Researcher: How does a small protein grip a surface where greasy side chains sit beside loops offering backbone groups and charges? That is the problem posed by the CheB-type methylesterase domain of protein-glutamate methylesterase/protein-glutamine glutaminase 2 from Pseudomonas fluorescens.

The target sequence is: PAPKRKAYKLVAIGTSTGGPVALQRVLTQLPANFPAPIVLIQHMPAAFTKAFAERLDKLCRISVKEAEDGDILRPGLALLAPGGKQMMVDGRGAVKILPGDERLNYKPCVDITFGSAAKSYSDKVLAVVLTGMGADGREGARLLKQGGSAVWAQDEASCVIYGMPMAIVKANLADAVYSLDDIGRHLVE

The starting 65-residue minibinder is: MKKFKARAYPLKEPGQYLLEVWDPEVERWIPFVVEALEEDDVDLDDLVKSEQIVAQETLLKVILR

Computed backbone of the complex, before any changes:
Amino acid sequence: PAPKRKAYKLVAIGTSTGGPVALQRVLTQLPANFPAPIVLIQHMPAAFTKAFAERLDKLCRISVKEAEDGDILRPGLALLAPGGKQMMVDGRGAVKILPGDERLNYKPCVDITFGSAAKSYSDKVLAVVLTGMGADGREGARLLKQGGSAVWAQDEASCVIYGMPMAIVKANLADAVYSLDDIGRHLVE
Amino acid sequence: MKKFKARAYPLKEPGQYLLEVWDPEVERWIPFVVEALEEDDVDLDDLVKSEQIVAQETLLKVILR
């Protein structure tokens, strides 16, 4: 297949209900030499995210770990936001882990990570919003689009819960809408 | 050993459930869509009947398969 027209410096993926299976389907398709760092946000309790990252790491050719404060973004590595906390990307190629505002409905919150990516990575982000209840990710995606970055959404037919991707599509923020099984292939192409 | 409040609701597709796990950090039920398997250490129909305290490892096996 032809090379991608955009060279993204960061891939950010947000998920909720149905997300663990969806992330597994996407990430297991990526080659070990996938050329961009990845950040993952899955609505999940604090005690669960380390185990989830370890499971993905075993199944994937890329490396996956639960993010720790100061971890460096690098190609072939996916950093999973820790439950109970917030993950921001900074302008120095690392992540920051913060306790977050207690008024937030989610820890981790997709909008927080996407918004930080918009601030730090200009037009070099590909954001992907997968299955989930609610609309988390929409406002961060709006900021990413304003900065010139790309946003993809999972299609309705392949979603467990067509909420978060629907919010992206209804806000006219999606550059592409794909079936779950096609997203990994498009990331590689 | 950590344990969590969990409850479930059956979904339209046979054998599928909305499994909700209480997250004390945000004080919300976090929903997962799961399929019941005979080998699971928890009976999801029991969780439909009433919320229960379930071991972390048991929930992870159901959620992360």

Modeller: The binder's second helix lies against a helical stretch of the target around Phe48, while its strands and a loop reach target loops bearing Pro45, Tyr106 and Val160. All structures and binding changes here are computed predictions, not observations. Each mutant is made from, and compared with, the best design so far, the incumbent.

Researcher: Judge the Leu59 to Tyr mutant: does binding to the target drop?

Modeller: Yes, it is predicted to drop sharply. Leu59, in the binder's second helix, rests against target Phe48. With tyrosine, the binder has no reliable placement on the target, so I can only infer that a larger ring with a polar tip fits poorly there. Leucine stays.

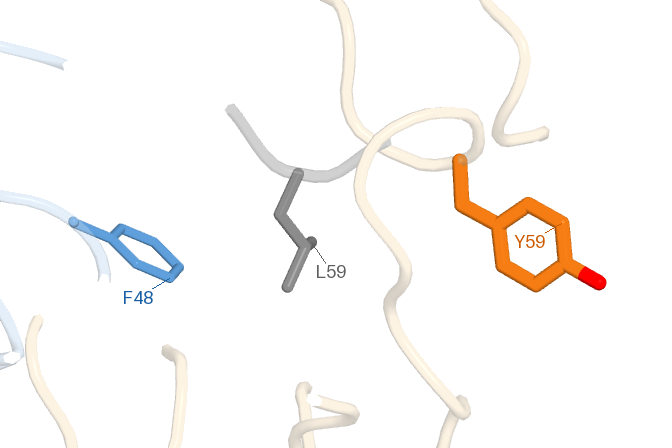
Leu59 to Tyr, overlaid on the incumbent's pose near target Phe48, with the old side chain gray, the new one orange and target residues blue. Throughout, dashed lines are the polar contacts of just the one model drawn; the description keeps to bonds found in a majority of the models.

Researcher: Would Val21 to Arg hurt how this binder sticks to the target?

Modeller: Yes, it's predicted to hurt badly. Val21, on the binder's second strand, also touches target Phe48, and the mutant yields no trustworthy complex. A long, charged side chain is probably hard to accommodate in that nonpolar contact. Valine is kept.

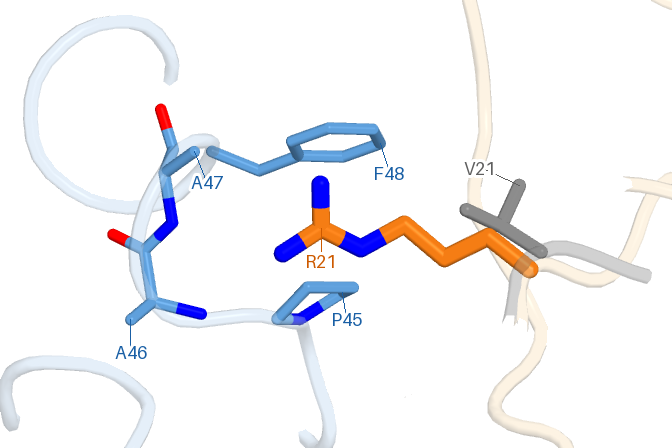
Val21 to Arg, overlaid on the incumbent's pose beside target Pro45, Ala46, Ala47 and Phe48.

Researcher: Should Ile30 to Phe go into the affinity-maturation round?

Modeller: Yes; it boosts predicted binding, and this mutant becomes the incumbent. From the binder's third strand, isoleucine reaches only target Pro45, whereas phenylalanine covers His43 and Met44 too. Its flat ring seems to suit this loop. Elsewhere, binder Val21 gains contact with target Pro45, and binder Asp23 and Gln56 form hydrogen bonds to the backbone of target Ala46 and Ala47 respectively, though binder Arg28 loses its bond to the target's Asn105 side chain.

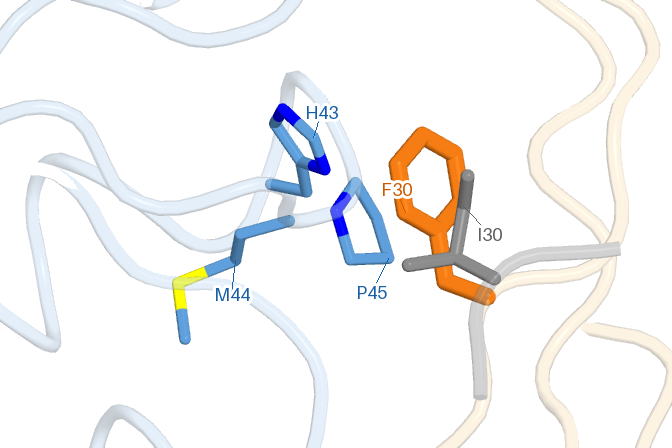
Ile30 to Phe, with target His43, Met44 and Pro45.

Researcher: Tell me whether Val21 to Ile together with Phe30 to Arg affects binding.

Modeller: It seems to: modelled binding weakens greatly, so neither is kept. Binder Ile21 holds target Phe48 but loses Pro45. Binder Arg30 keeps target Pro45 and trades His43 and Met44 for Tyr106. Hydrogen bonds to the target backbone at Ala46 and Asn105 also disappear. Losing the ring is a plausible cause, but the two mutations cannot be separated.

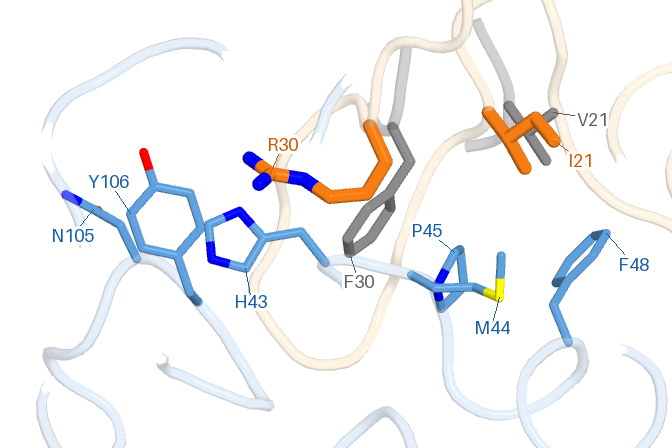
Phe30 to Arg and Val21 to Ile, with target His43, Met44, Pro45, Phe48 and Tyr106.

Researcher: Is the mutant with Asp23 to Tyr and Arg28 to Thr a stronger binder than the incumbent?

Modeller: No, it is predicted to be far weaker, and is set aside. In the incumbent's strands, Asp23 touches target Pro45 and bonds to the Ala46 backbone, while Arg28 lies against target Asn105 and bonds to its backbone. The mutant cannot be placed with confidence. Removing those polar anchors may be responsible, though either mutation could dominate.

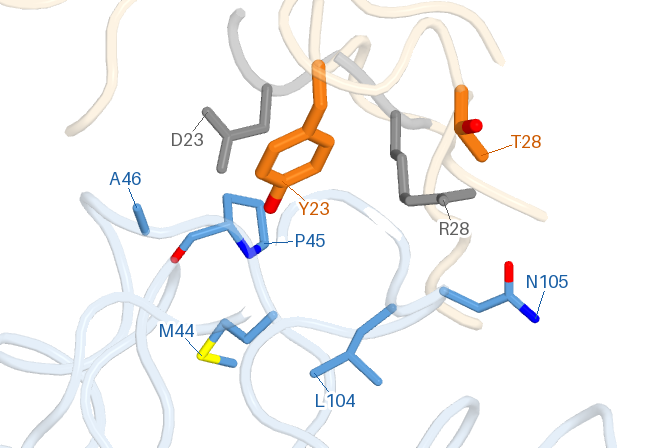
Asp23 to Tyr and Arg28 to Thr, overlaid on the incumbent's pose near target Pro45, Ala46 and Asn105.

Researcher: Judge Val26 to Asp: does binding drop?

Modeller: No, predicted binding holds about steady. In this binder loop, valine leans on target Lys107, and aspartate forms a salt bridge with it instead. Meanwhile binder Val21 and Arg28 lose their packing against target Pro45 and Asn105. Those losses, or the cost of stripping water from the charges, may cancel the gain. The incumbent stands.

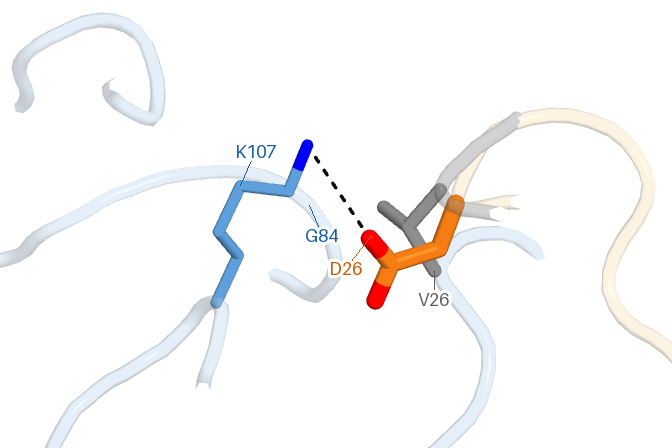
Val26 to Asp, with target Gly84 and Lys107.

Researcher: Would Leu60 to Trp hurt the binder's hold?

Modeller: Yes, it's predicted to hurt a great deal, so leucine remains. Leu60, in the binder's second helix, sits against target Phe48 and Ala51. Tryptophan keeps both and adds Phe52, but binder Val21, Phe32 and Leu64 lose touch with target Pro45, Met44 and Ala51 respectively. Although Leu64 picks up target Pro20, the bulky ring probably unsettles the surrounding fit.

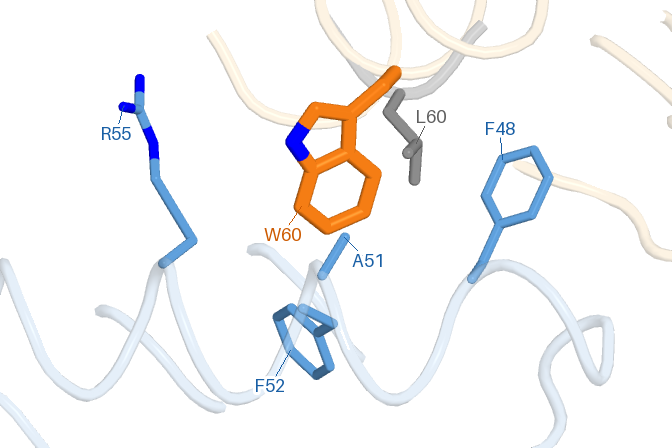
Leu60 to Trp, with target Phe48, Ala51, Phe52 and Arg55.

Researcher: Should Lys2 to Val with Arg28 to Phe go forward for affinity maturation?

Modeller: No; the pair is expected to undermine binding. Lys2, near the binder's amino terminus, grazes target Ala47, and valine makes no lasting contact. Binder Phe28 only brushes target Asn105 and Tyr106, and its ring cannot supply arginine's hydrogen bond to the Asn105 backbone. That loss may matter, but the blame could be shared.

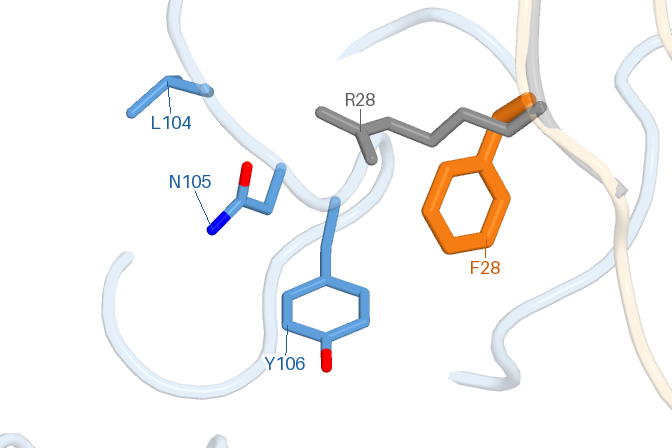
Arg28 to Phe, with target Leu104, Asn105 and Tyr106.

Researcher: Tell me whether Phe30 to Leu changes how the binder binds.

Modeller: It seems to: computed binding weakens, and phenylalanine stays. Binder Leu30 touches target Met44, Pro45 and Tyr106 but misses His43. The neighbouring binder loop gains contacts, yet binder Asp23 loses its bond to target Ala46, and binder Val21 leaves target Pro45. Since isoleucine also falls short here, being hydrophobic is apparently not enough without the right shape.

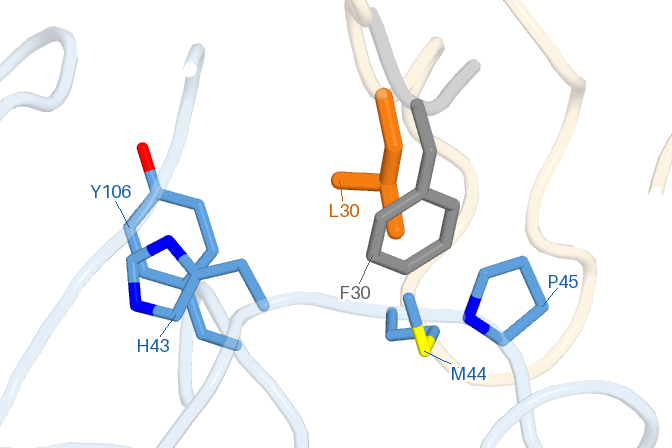
Phe30 to Leu, with target His43, Met44, Pro45 and Tyr106.

Researcher: Is the Lys2 to Ile mutant a stronger binder than the incumbent?

Modeller: No, it is modelled as weaker, so lysine is retained. The binder loses only a glancing touch on target Ala47, which hardly explains the result. It does caution against blaming the earlier pair's decline entirely on Arg28 to Phe.

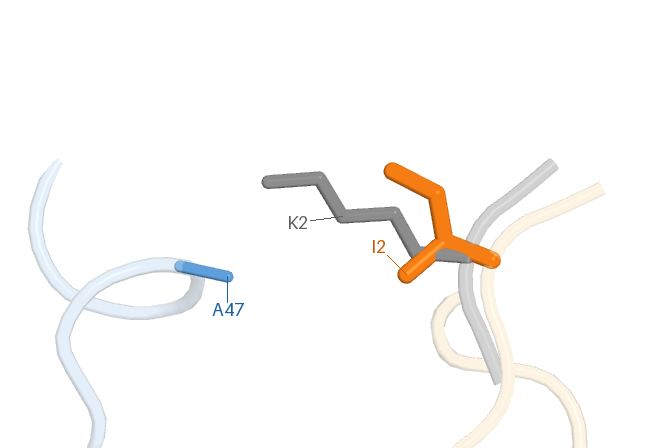
Lys2 to Ile, with target Ala47.

Researcher: Judge the Pro31 to Ser mutant: does binding fall?

Modeller: No, predicted binding climbs, making this the incumbent. Pro31, in the binder's third strand, nestles against target Thr17 and Met133; serine instead makes a hydrogen bond to Thr17. Binder Arg28 gains contact with target Tyr106, and the backbone of binder Arg65 bonds to target Arg55, while binder Phe4 and Gln56 let go of target Ala47. The hydroxyl may help, as may freeing a strand from proline's constraints.

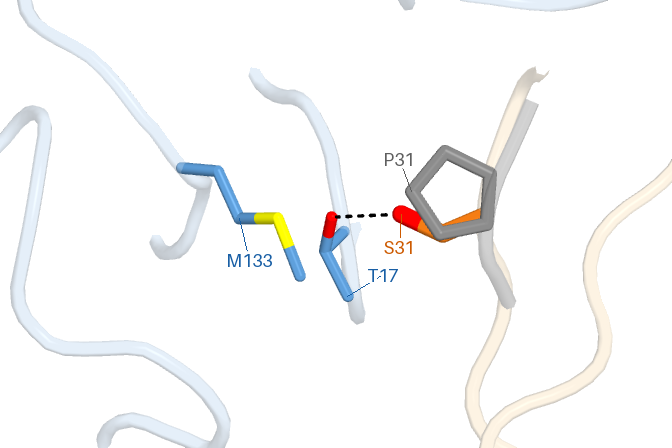
Pro31 to Ser, with target Thr17 and Met133.

Researcher: Would Phe30 to Trp hurt how the binder sticks?

Modeller: Yes, it's predicted to hurt severely, and is not adopted. Tryptophan preserves the contacts with target His43, Met44 and Pro45, adds Tyr106 and bonds to the Met44 backbone. The contacts therefore don't explain the decline. The larger ring might introduce strain, but that is a guess.

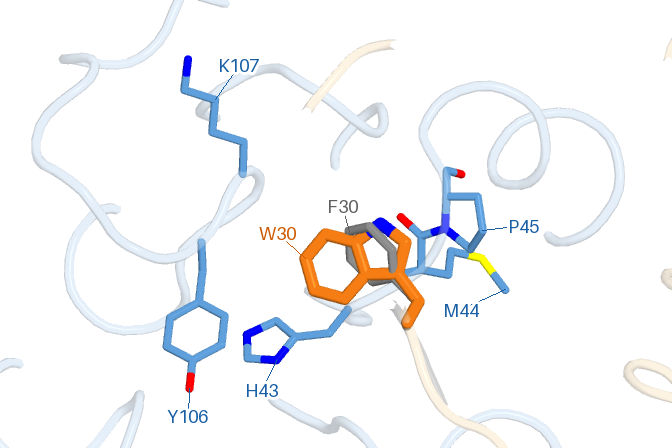
Phe30 to Trp, with target His43, Met44, Pro45, Tyr106 and Lys107.

Researcher: Does Ile63 to Pro belong in the affinity-maturation round?

Modeller: No; it is expected to undermine binding heavily. Binder Ile63 presses on target Phe48 from the second helix, and with proline no dependable bound arrangement emerges. Proline lacks the backbone hydrogen that a helix uses for bonding, so it probably distorts this segment as well as altering the contact.

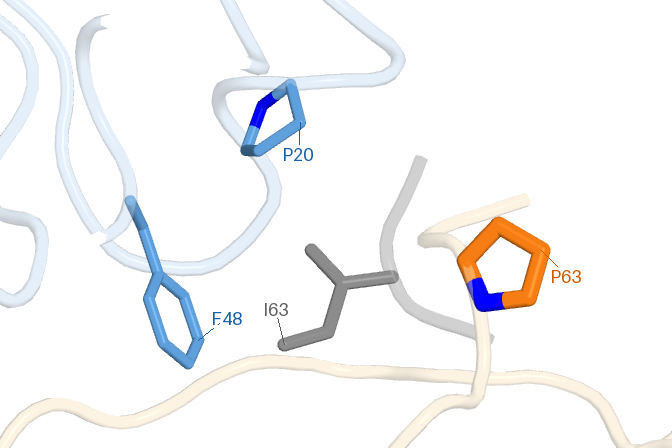
Ile63 to Pro, overlaid on the incumbent's pose near target Pro20 and Phe48.

Researcher: Tell me whether Phe32 to Ile plus Gln56 to Met affects binding.

Modeller: It appears to: predicted binding becomes much weaker, and the incumbent stays. On the binder's third strand, Phe32 spans target Pro20, Met44 and Pro45, but isoleucine retains only Pro20. In the binder's second helix, Met56 keeps glutamine's contact with target Phe48 and adds Ala47. Hydrogen bonds to target Ala46 and Thr17 vanish. Reduced coverage of the target loop could be the cause, though neither mutation is tested alone.

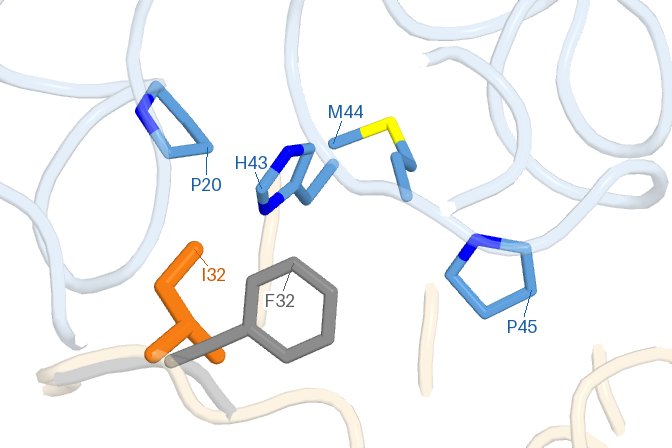
Phe32 to Ile, with target Pro20, His43, Met44 and Pro45.

Researcher: Is the mutant carrying Val26 to Gln and Val33 to Tyr a stronger binder than the incumbent?

Modeller: Yes, it is predicted to be stronger, and both mutations carry forward. Where binder Val26 touches only target Lys107, glutamine contacts Gly84 and Lys107 and bonds to the backbone of Met44 and Lys107. Its longer, neutral amide can both donate and accept hydrogen bonds, which may suit these loops better than aspartate does. Binder Tyr33, on the third strand, meets target Val160 just as valine does. Binder Phe4 and Phe30 gain contact with target Ala47 and Tyr106, while binder Ser31 loses its bond to target Thr17. Neither mutation can take sole credit.

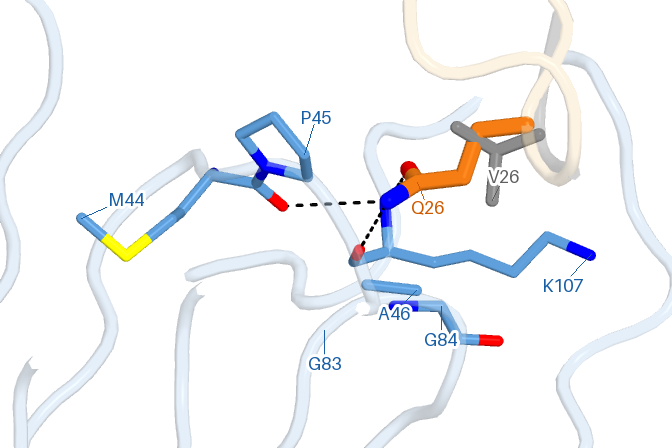
Val26 to Gln, with target Met44, Gly84 and Lys107 among the surrounding residues.

Researcher: Judge Val62 to Ile: does binding to the target drop?

Modeller: No, computed binding stays about level. Position 62 is in the binder's second helix, but neither side chain makes sustained contact with the target, so the extra carbon presumably has little to act on. Valine stays.

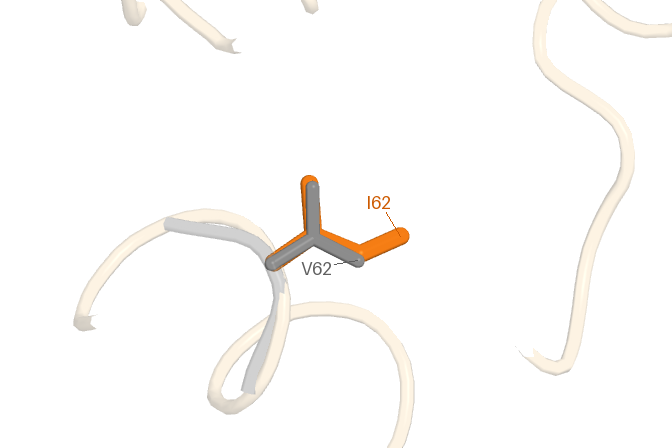
Val62 to Ile, with no target residue near enough to be drawn.

Researcher: Would Lys5 to Arg with Gly15 to Asp hurt binding?

Modeller: No, the prediction is for no real effect. Position 5 is on the binder's first strand and position 15 in a loop, and neither engages the target consistently before or after. The incumbent is unchanged.

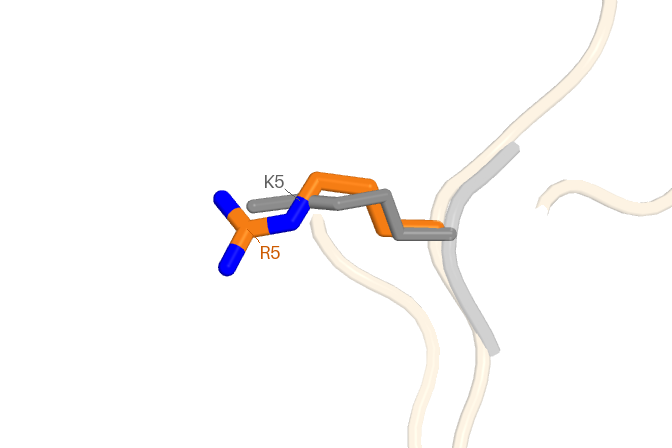
Lys5 to Arg, with no target residue close enough to show.

Researcher: Which design comes out best overall?

Modeller: The one combining Ile30 to Phe, Pro31 to Ser, Val26 to Gln and Val33 to Tyr. It is predicted to bind far better than the starting design, and its interface is modelled with confidence.

Its sequence is: MKKFKARAYPLKEPGQYLLEVWDPEQERWFSFYVEALEEDDVDLDDLVKSEQIVAQETLLKVILR

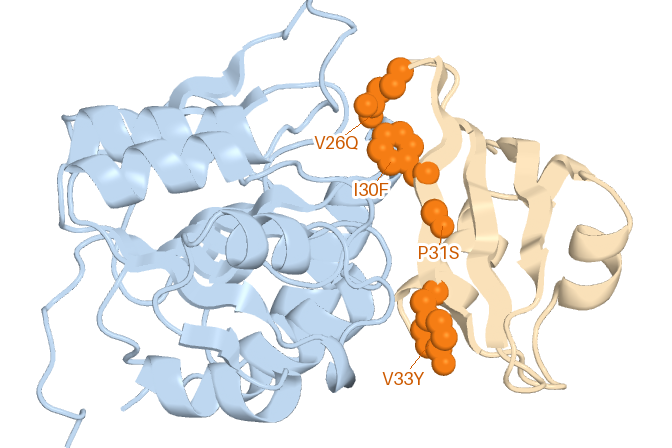
The whole final complex, with the target pale blue, the binder pale orange and the side chains that differ from the start as orange spheres.

Researcher: So what does this target want from a binder?

Modeller: The predictions favor moderately sized nonpolar side chains around target Phe48, supplied by binder Val21, Leu59, Leu60 and Ile63, with Phe4 and Gln56 alongside. Over the target loop from His43 to Pro45, they favor phenylalanine at binder position 30, and probably at 32, although that evidence comes from a double mutant.

They also favor polar groups that reach the target's backbone, as binder Asp23 and Gln26 do, along with serine over proline at binder position 31. Gln26 is supported only in company with Tyr33, and the case for keeping Asp23 and Arg28 also rests on paired mutations. Binder Lys2 is preferred for reasons the contacts leave unclear.

The models argue against arginine at binder position 21, large rings at 59 or 60, proline at 63, and either aliphatic side chains or tryptophan at 30. Extra contacts alone are no guarantee: both tryptophan mutations let the side chain touch more of the target, and both are predicted to weaken binding greatly.